Nanobody design against an mRNA interferase from Moorena

The target, an mRNA interferase from Moorena, has this sequence: MVAIPKQFEVYLVCLDPTIGFEIKKTRPCVIISPNEMNKYIKTVIIAPMTTAKRNYPTRVNLTFKGKEAQVVLDQIRTIDKSRLINKLGKLPEEIGNQVVDTLVEMFSRD

The starting nanobody, numbered sequentially rather than by an antibody scheme, is: QVQLQESGGGLVQAGGSLRLSCAASGRTSNVILMGWFRQAPGKEREFVAAIFTGSGRTKYVDSVKGRFTISRDNSKNTVYLEMNSLKPEDTAVYYCGAMEITFEEIDVEKDYDYWGQGTQVTVSS

All structures and effects described here come from computational predictions assessed at the binding interface, not from measurements.

What does G54N, in the nanobody's CDR2, do to the starting design? It is predicted to strengthen binding. Gly54 only brushes the target's Asn86, whereas Asn54 hydrogen-bonds to it through its own backbone and also bonds to the backbone of the target's Lys87. A short polar side chain probably suits the exposed backbone of this strand. Although a few contacts elsewhere are lost, the mutant becomes the current lead.

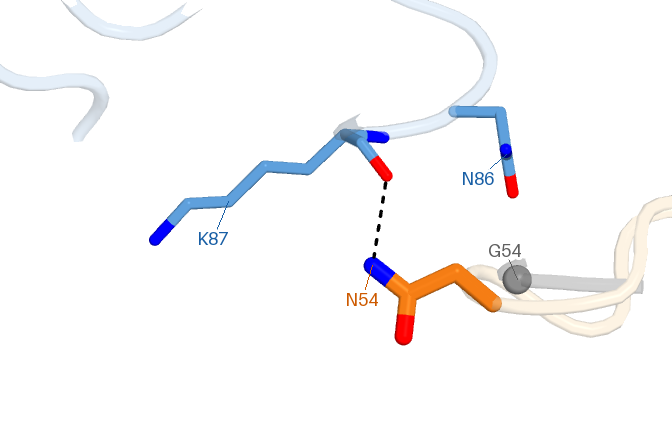
G54N beside the target's Asn86 and Lys87, with the old side chain gray, the new one orange and target residues blue. Dashes in these pictures mark polar contacts in a single prediction; the text goes by what most predictions agree on, which may be fewer bonds.

How does the current lead respond to S29D/I101L, in CDR1 and CDR3? The pair is expected to help, and both edits are carried forward. Neither Ser29 nor Asp29 makes steady contact with the target. Leu101 rests on the target's Phe64, Lys65 and Lys67, as Ile101 does, but no longer reaches Leu88. The site keeps a branched hydrophobic side chain, yet the contacts do not explain the gain or show which edit supplies it.

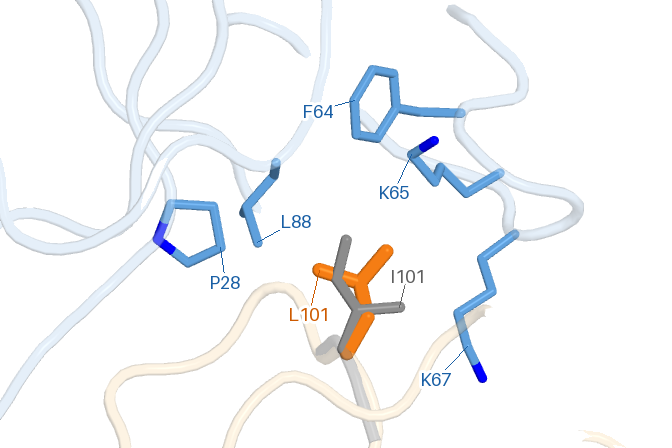
I101L with the target's Pro28, Phe64, Lys65, Lys67 and Leu88.

What comes of I32V/T53Q/T102H, an edit in each CDR? The combination is predicted to be advantageous and becomes the current lead. The smaller Val32 keeps the isoleucine's contacts with the target's Leu12 and Leu88. Position 53 still only skims the target's Asn86, and position 102 its Pro28. The benefit may be indirect: the nanobody's Phe52 now meets the target's Thr26, Leu101 trades Lys67 for Pro28, and Phe103 regains a backbone hydrogen bond with Thr51. No single edit can be credited.

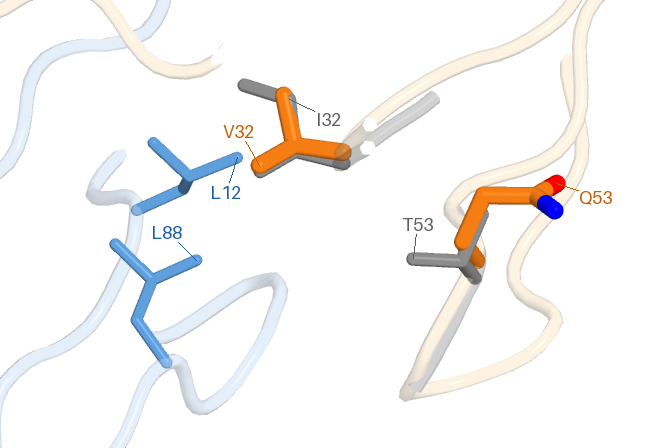
I32V and T53Q with the target's Leu12 and Leu88.

What is the effect of E100D, in CDR3? It is predicted to be tolerated, with no clear change, so the current lead stays. Glu100 forms a salt bridge with the target's Lys67. Aspartate carries the same charge on a shorter arm and finds no steady partner. Since the loss costs so little, this bridge probably contributes little, as is common for charge pairs exposed to water.

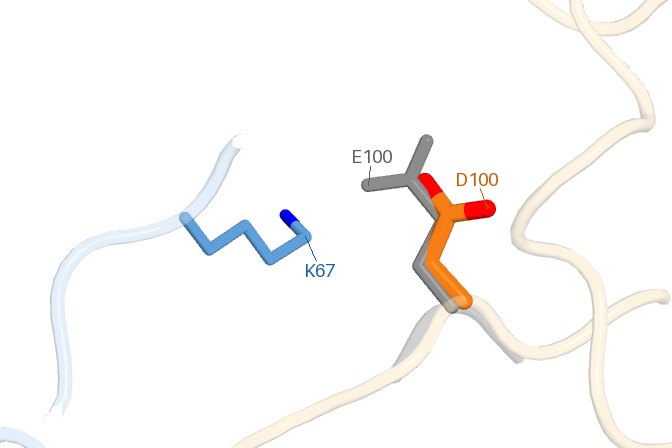
E100D with the target's Lys67.

How does F52N, in CDR2, fare? It is expected to hurt badly and is dropped. The ring of Phe52 lies against the target's Leu12, Ile23, Thr26, Ile85 and Asn86, a largely nonpolar patch spanning strands and a loop. The mutant cannot be placed reliably on the target, so its contacts are unknown. A small polar amide is presumably a poor cover for that surface.

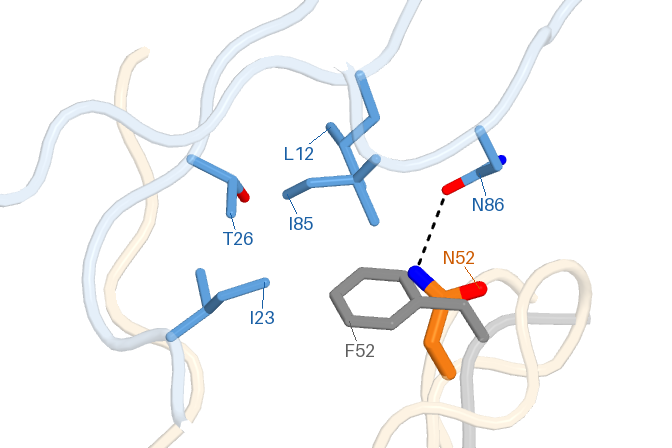
F52N with the target's Leu12, Ile23, Thr26, Ile85 and Asn86.

What happens with M34V/F103L, in CDR1 and CDR3? Binding is predicted to weaken, and neither edit is kept. Position 34 has no steady contact before or after. Phe103 fits among the target's Pro28, Met49, Thr50, Thr51, Phe64, Lys67 and Ala69, and shares a backbone hydrogen bond with Thr51. Leu103 retains only Pro28 and Lys67. Leucine seems too small for this site, though an effect of Val34 within the nanobody cannot be excluded.

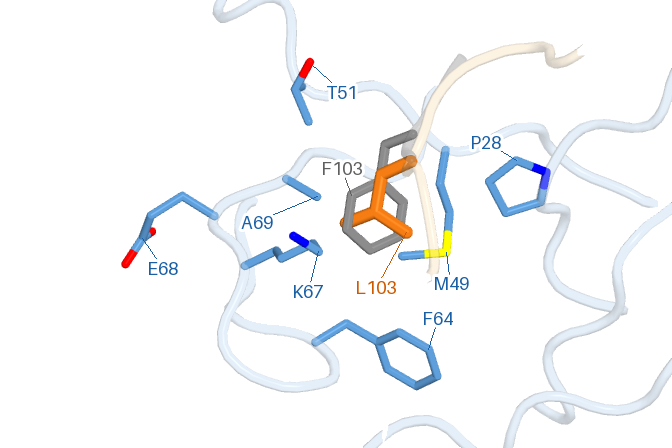
F103L with the target's Pro28, Met49, Thr51, Phe64, Lys67, Glu68 and Ala69.

Where does F52L/N54M/I106M, in CDR2 and CDR3, stand against the current lead? It is predicted to be damaging and is set aside. Leu52 touches only the target's Ile85, a fraction of the patch that phenylalanine covers. Met54 leans on the target's Asn86 but lacks the hydrogen bonds of Asn54. Met106 keeps the backbone bond with the target's Thr26 while losing the isoleucine's packing there. Each edit gives something up, and new hydrogen bonds from the nanobody's Arg57 and Tyr60 apparently do not compensate.

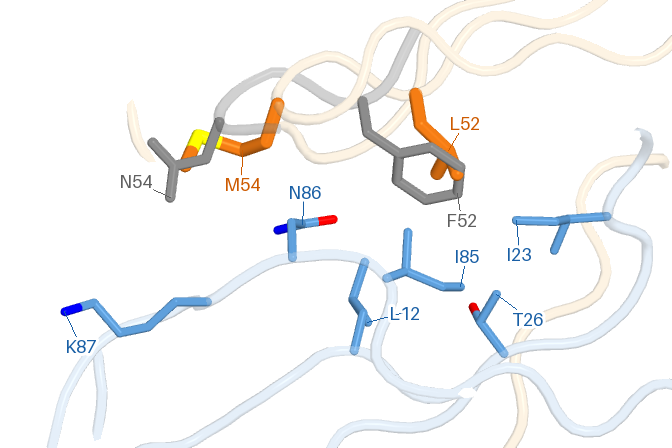
F52L and N54M with the target's Leu12, Ile23, Thr26, Ile85, Asn86 and Lys87.

What about N54D/L101F/I106L, in the same two loops? These edits are expected to hurt, so the current lead is unchanged. Asp54 still bonds to the backbone of the target's Lys87, but its hydrogen bond to Asn86 gives way to simple contact. Phe101 keeps the target's Phe64 and Lys65 and adds Lys67 and Leu88, leaving Pro28. Leu106 holds the backbone bond with the target's Thr26 without packing on it. The larger ring's wider reach does not rescue the mutant, though its own effect cannot be separated.

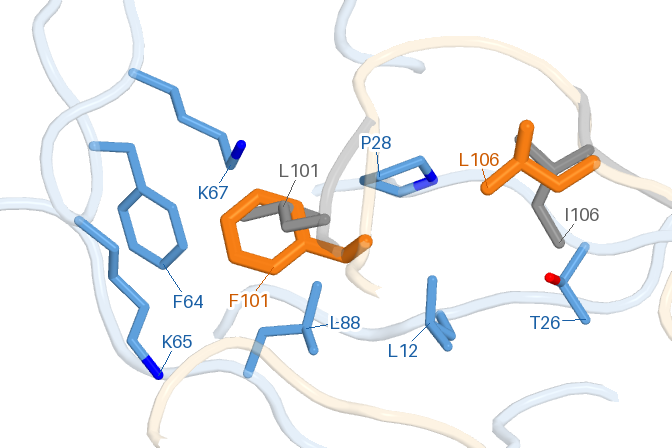
L101F and I106L with the target's Leu12, Thr26, Pro28, Phe64, Lys65, Lys67 and Leu88.

What does L101N do on its own in CDR3? It is predicted to weaken binding sharply and is discarded. Leu101 nestles against the target's Pro28, Phe64 and Lys65. Asn101, similar in size but polar, loses all that packing and makes only a hydrogen bond from its backbone to the target's Lys67. The nanobody's Glu104 also gains bonds to the target's Thr50 and Thr51, but hydrophobic contact at position 101 appears to be worth much more.

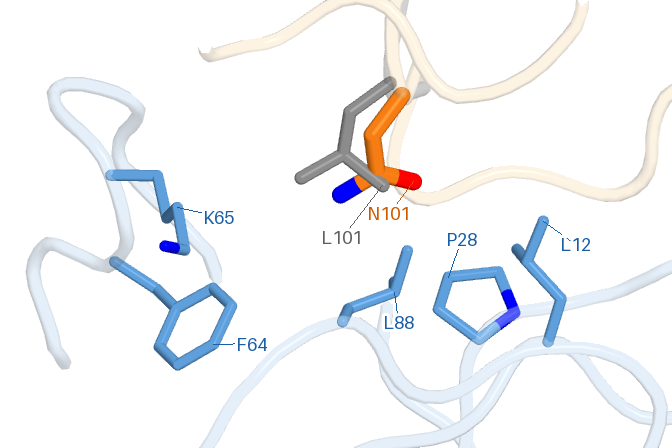
L101N with the target's Leu12, Pro28, Phe64, Lys65 and Leu88.

How does S55N/I106L, in CDR2 and CDR3, compare? The pair is expected to hurt a great deal and is not adopted. Ser55 hydrogen-bonds to the backbone of the target's Ile85 and engages Asn86 through side chain and backbone alike. Asn55 keeps only the bond to Ile85, while Leu106 again fails to pack on the target's Thr26. Serine's small size may be what lets CDR2 sit close to this strand, although the leucine may share the blame.

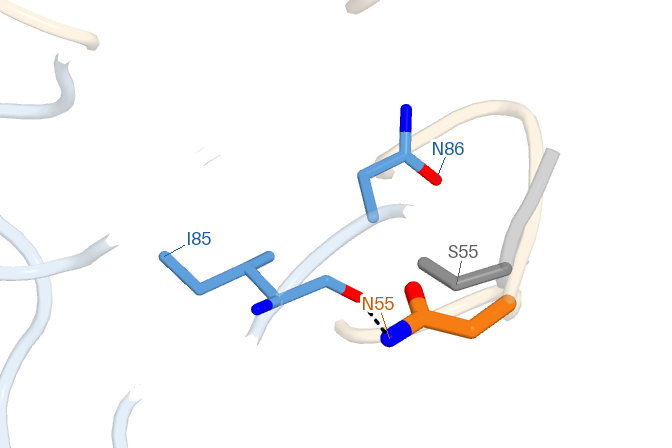
S55N with the target's Ile85 and Asn86.

What follows from H102N/E105S, both in CDR3? The prediction is weaker binding, and the current lead stays. Asn102, like histidine, hardly meets the target's Pro28. Glu105 lies along the target's Lys25, whereas the short Ser105 only grazes Lys25, Thr26 and Arg27. A long acidic side chain plausibly suits this basic stretch better. The nanobody's Phe103 also loses its backbone bond with the target's Thr51, so the loop may have shifted.

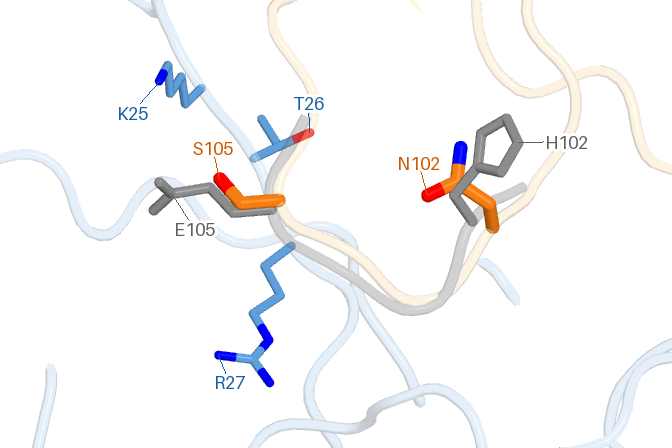
E105S and H102N with the target's Lys25, Thr26 and Arg27.

What is the result of S55Y/V108Y, in CDR2 and CDR3? The mutant is predicted to be highly damaging to binding and is dropped. Tyr55 reaches the target's Tyr11 and Lys87, but of the serine's bonds it keeps only the backbone one to Asn86. Tyr108 preserves the valine's packing and backbone bond with the target's Lys24, and trades packing on Ile23 for a hydrogen bond. Meanwhile the nanobody's Phe52 loses the target's Ile23 and Thr26, suggesting that the added bulk disturbs a close fit.

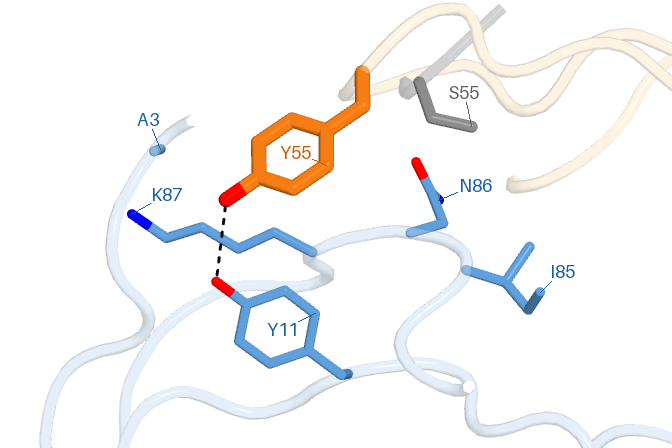
S55Y with the target's Ala3, Tyr11, Ile85, Asn86 and Lys87.

How does the current lead take S55P/L101E/E104Q, across CDR2 and CDR3? A large loss of binding is predicted, and none of the edits is kept. The model gives no dependable arrangement of the complex, so only chemistry can suggest why. Proline lacks the hydroxyl and backbone NH that serine offers the target's Ile85 and Asn86, and Glu101 brings a charge where leucine meets the target's Pro28 and Phe64. Glu104 has only glancing contacts, making its replacement a less obvious suspect.

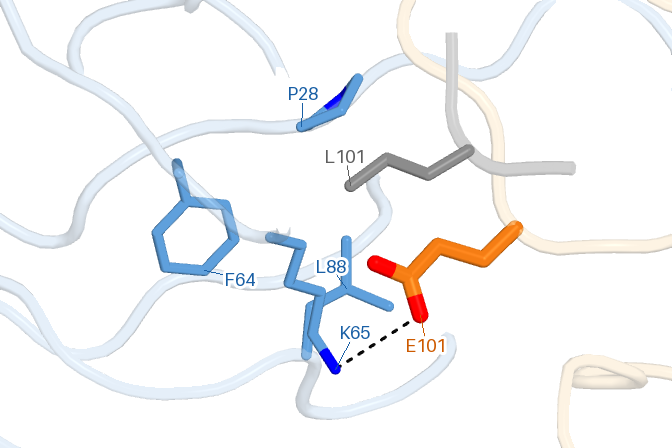
L101E with the target's Pro28, Phe64, Lys65 and Leu88.

What does I106N, in CDR3, do by itself? It is expected to hurt and is not carried forward. Asn106 maintains the backbone hydrogen bond with the target's Thr26 but loses the side-chain packing, even as the neighboring Asp107 gains a salt bridge with the target's Lys25. Methionine and leucine miss that packing too, so isoleucine's shape, branched close to the backbone, may matter as well as its hydrophobicity.

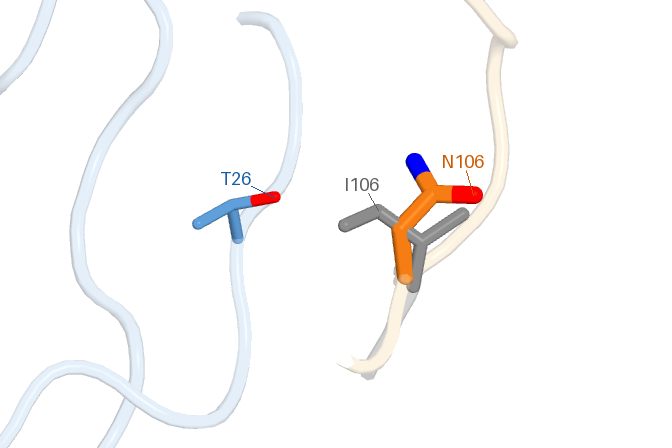
I106N with the target's Thr26.

What comes of V32I/E105D, in CDR1 and CDR3? These conservative edits are predicted to weaken binding greatly, and the current lead remains. Ile32 touches the target's Leu12 and Leu88 just as valine does. Asp105 leaves the target's Lys25 and forms a salt bridge with Arg27, while the nanobody's Phe52 loses the target's Thr26. Isoleucine is present in earlier leads, which casts some suspicion on the shorter acid, but the contacts do not account for so large a drop.

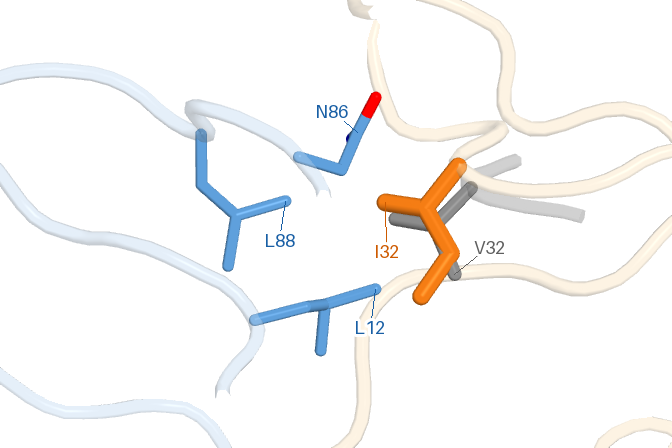
V32I with the target's Leu12, Asn86 and Leu88.

How does H102F, in CDR3, turn out? It is predicted to be damaging and is left behind. Histidine barely reaches the target's Pro28, and phenylalanine makes only fleeting contact with Pro28 and Thr51, so the more hydrophobic ring finds little to bury against. The cost may be indirect, since the nanobody's Leu101 moves from the target's Pro28 to Lys67 and Phe52 loses Thr26.

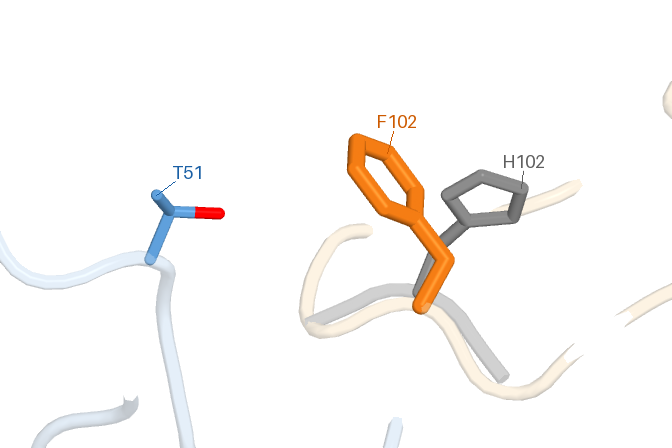
H102F with the target's Thr51.

What happens with N54T/F103D/I106D, in CDR2 and CDR3? The set is expected to hurt severely and is discarded. Thr54 loses the hydrogen bonds to the target's Asn86 and Lys87. Asp103 merely skirts the site that phenylalanine fills, and Asp106 loses both packing and the backbone bond with the target's Thr26. Although the target has lysines and an arginine nearby, negative charge seems no substitute for nonpolar bulk here. The edits' separate shares are unknown.

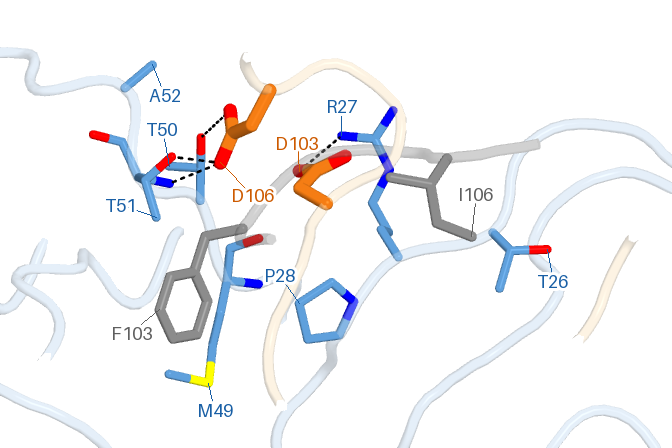
F103D and I106D with the target's Thr26, Arg27, Pro28, Met49, Thr50, Thr51 and Ala52.

What is the effect of R57Y, in CDR2? Weaker binding is predicted, so arginine stays. Arg57 lies across the target's Ile23 and Ile85, whereas Tyr57 touches only Ile85, and the nanobody's Phe52 loses the target's Thr26. Arginine's long, flexible chain probably spans the two isoleucines better than a rigid ring can. A new salt bridge from the nanobody's Glu105 to the target's Lys25 does not make up the difference.

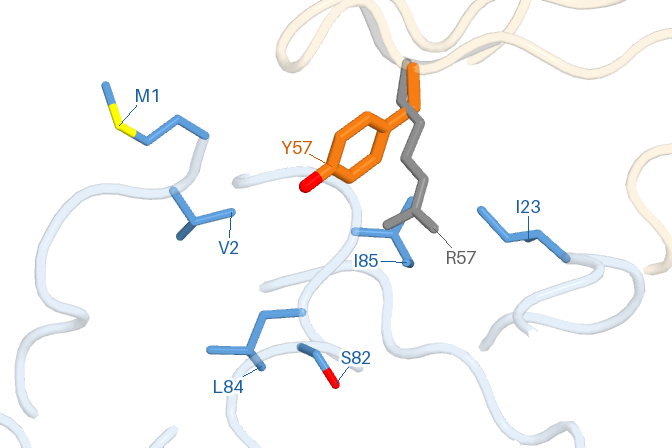
R57Y with the target's Met1, Val2, Ile23, Ser82, Leu84 and Ile85.

The best design overall carries S29D/I32V/T53Q/G54N/I101L/T102H. It is predicted to bind far more strongly than the starting nanobody, and its interface is modelled with confidence. Its sequence is: QVQLQESGGGLVQAGGSLRLSCAASGRTDNVVLMGWFRQAPGKEREFVAAIFQNSGRTKYVDSVKGRFTISRDNSKNTVYLEMNSLKPEDTAVYYCGAMELHFEEIDVEKDYDYWGQGTQVTVSS

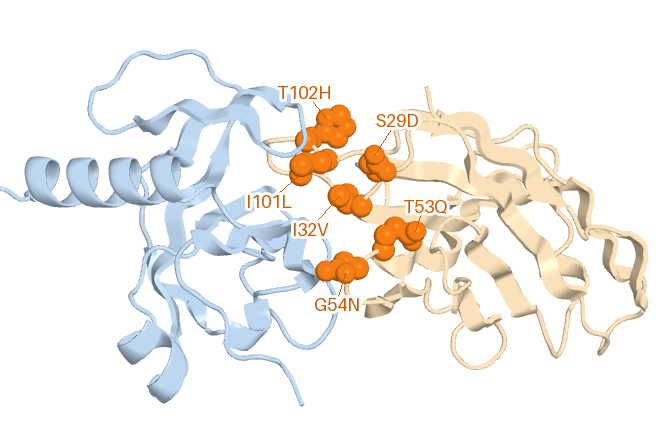
The whole final complex, with the target pale blue, the nanobody pale orange and side chains that differ from the start as orange spheres.

The predictions favor a nanobody that covers the target's nonpolar patches with well-fitted side chains. That means phenylalanine at 52 against the target's Leu12, Ile23 and Ile85, phenylalanine at 103 among its Pro28, Met49 and Phe64, and a branched hydrophobe such as leucine at 101. The nanobody's Val32 and Arg57 add packing, while its Ile106 and Val108 both pack and pair backbones with the target's loop at Thr26 and Lys24. Along the target's strand from Ile85 to Lys87, the models prefer small hydrogen-bonding residues, asparagine at 54 and serine at 55. They also lean toward keeping histidine at 102 and glutamate at 105, while the salt bridge from position 100 seems dispensable.

They disfavor polar or charged side chains at 52, 101, 103 and 106, and a ring in place of Arg57. Smaller hydrophobes at 52 and 103 and replacements for Ser55 also fare poorly, though only tried alongside other edits. Against this target, extra hydrogen bonds and salt bridges are not expected to repay the loss of close nonpolar packing.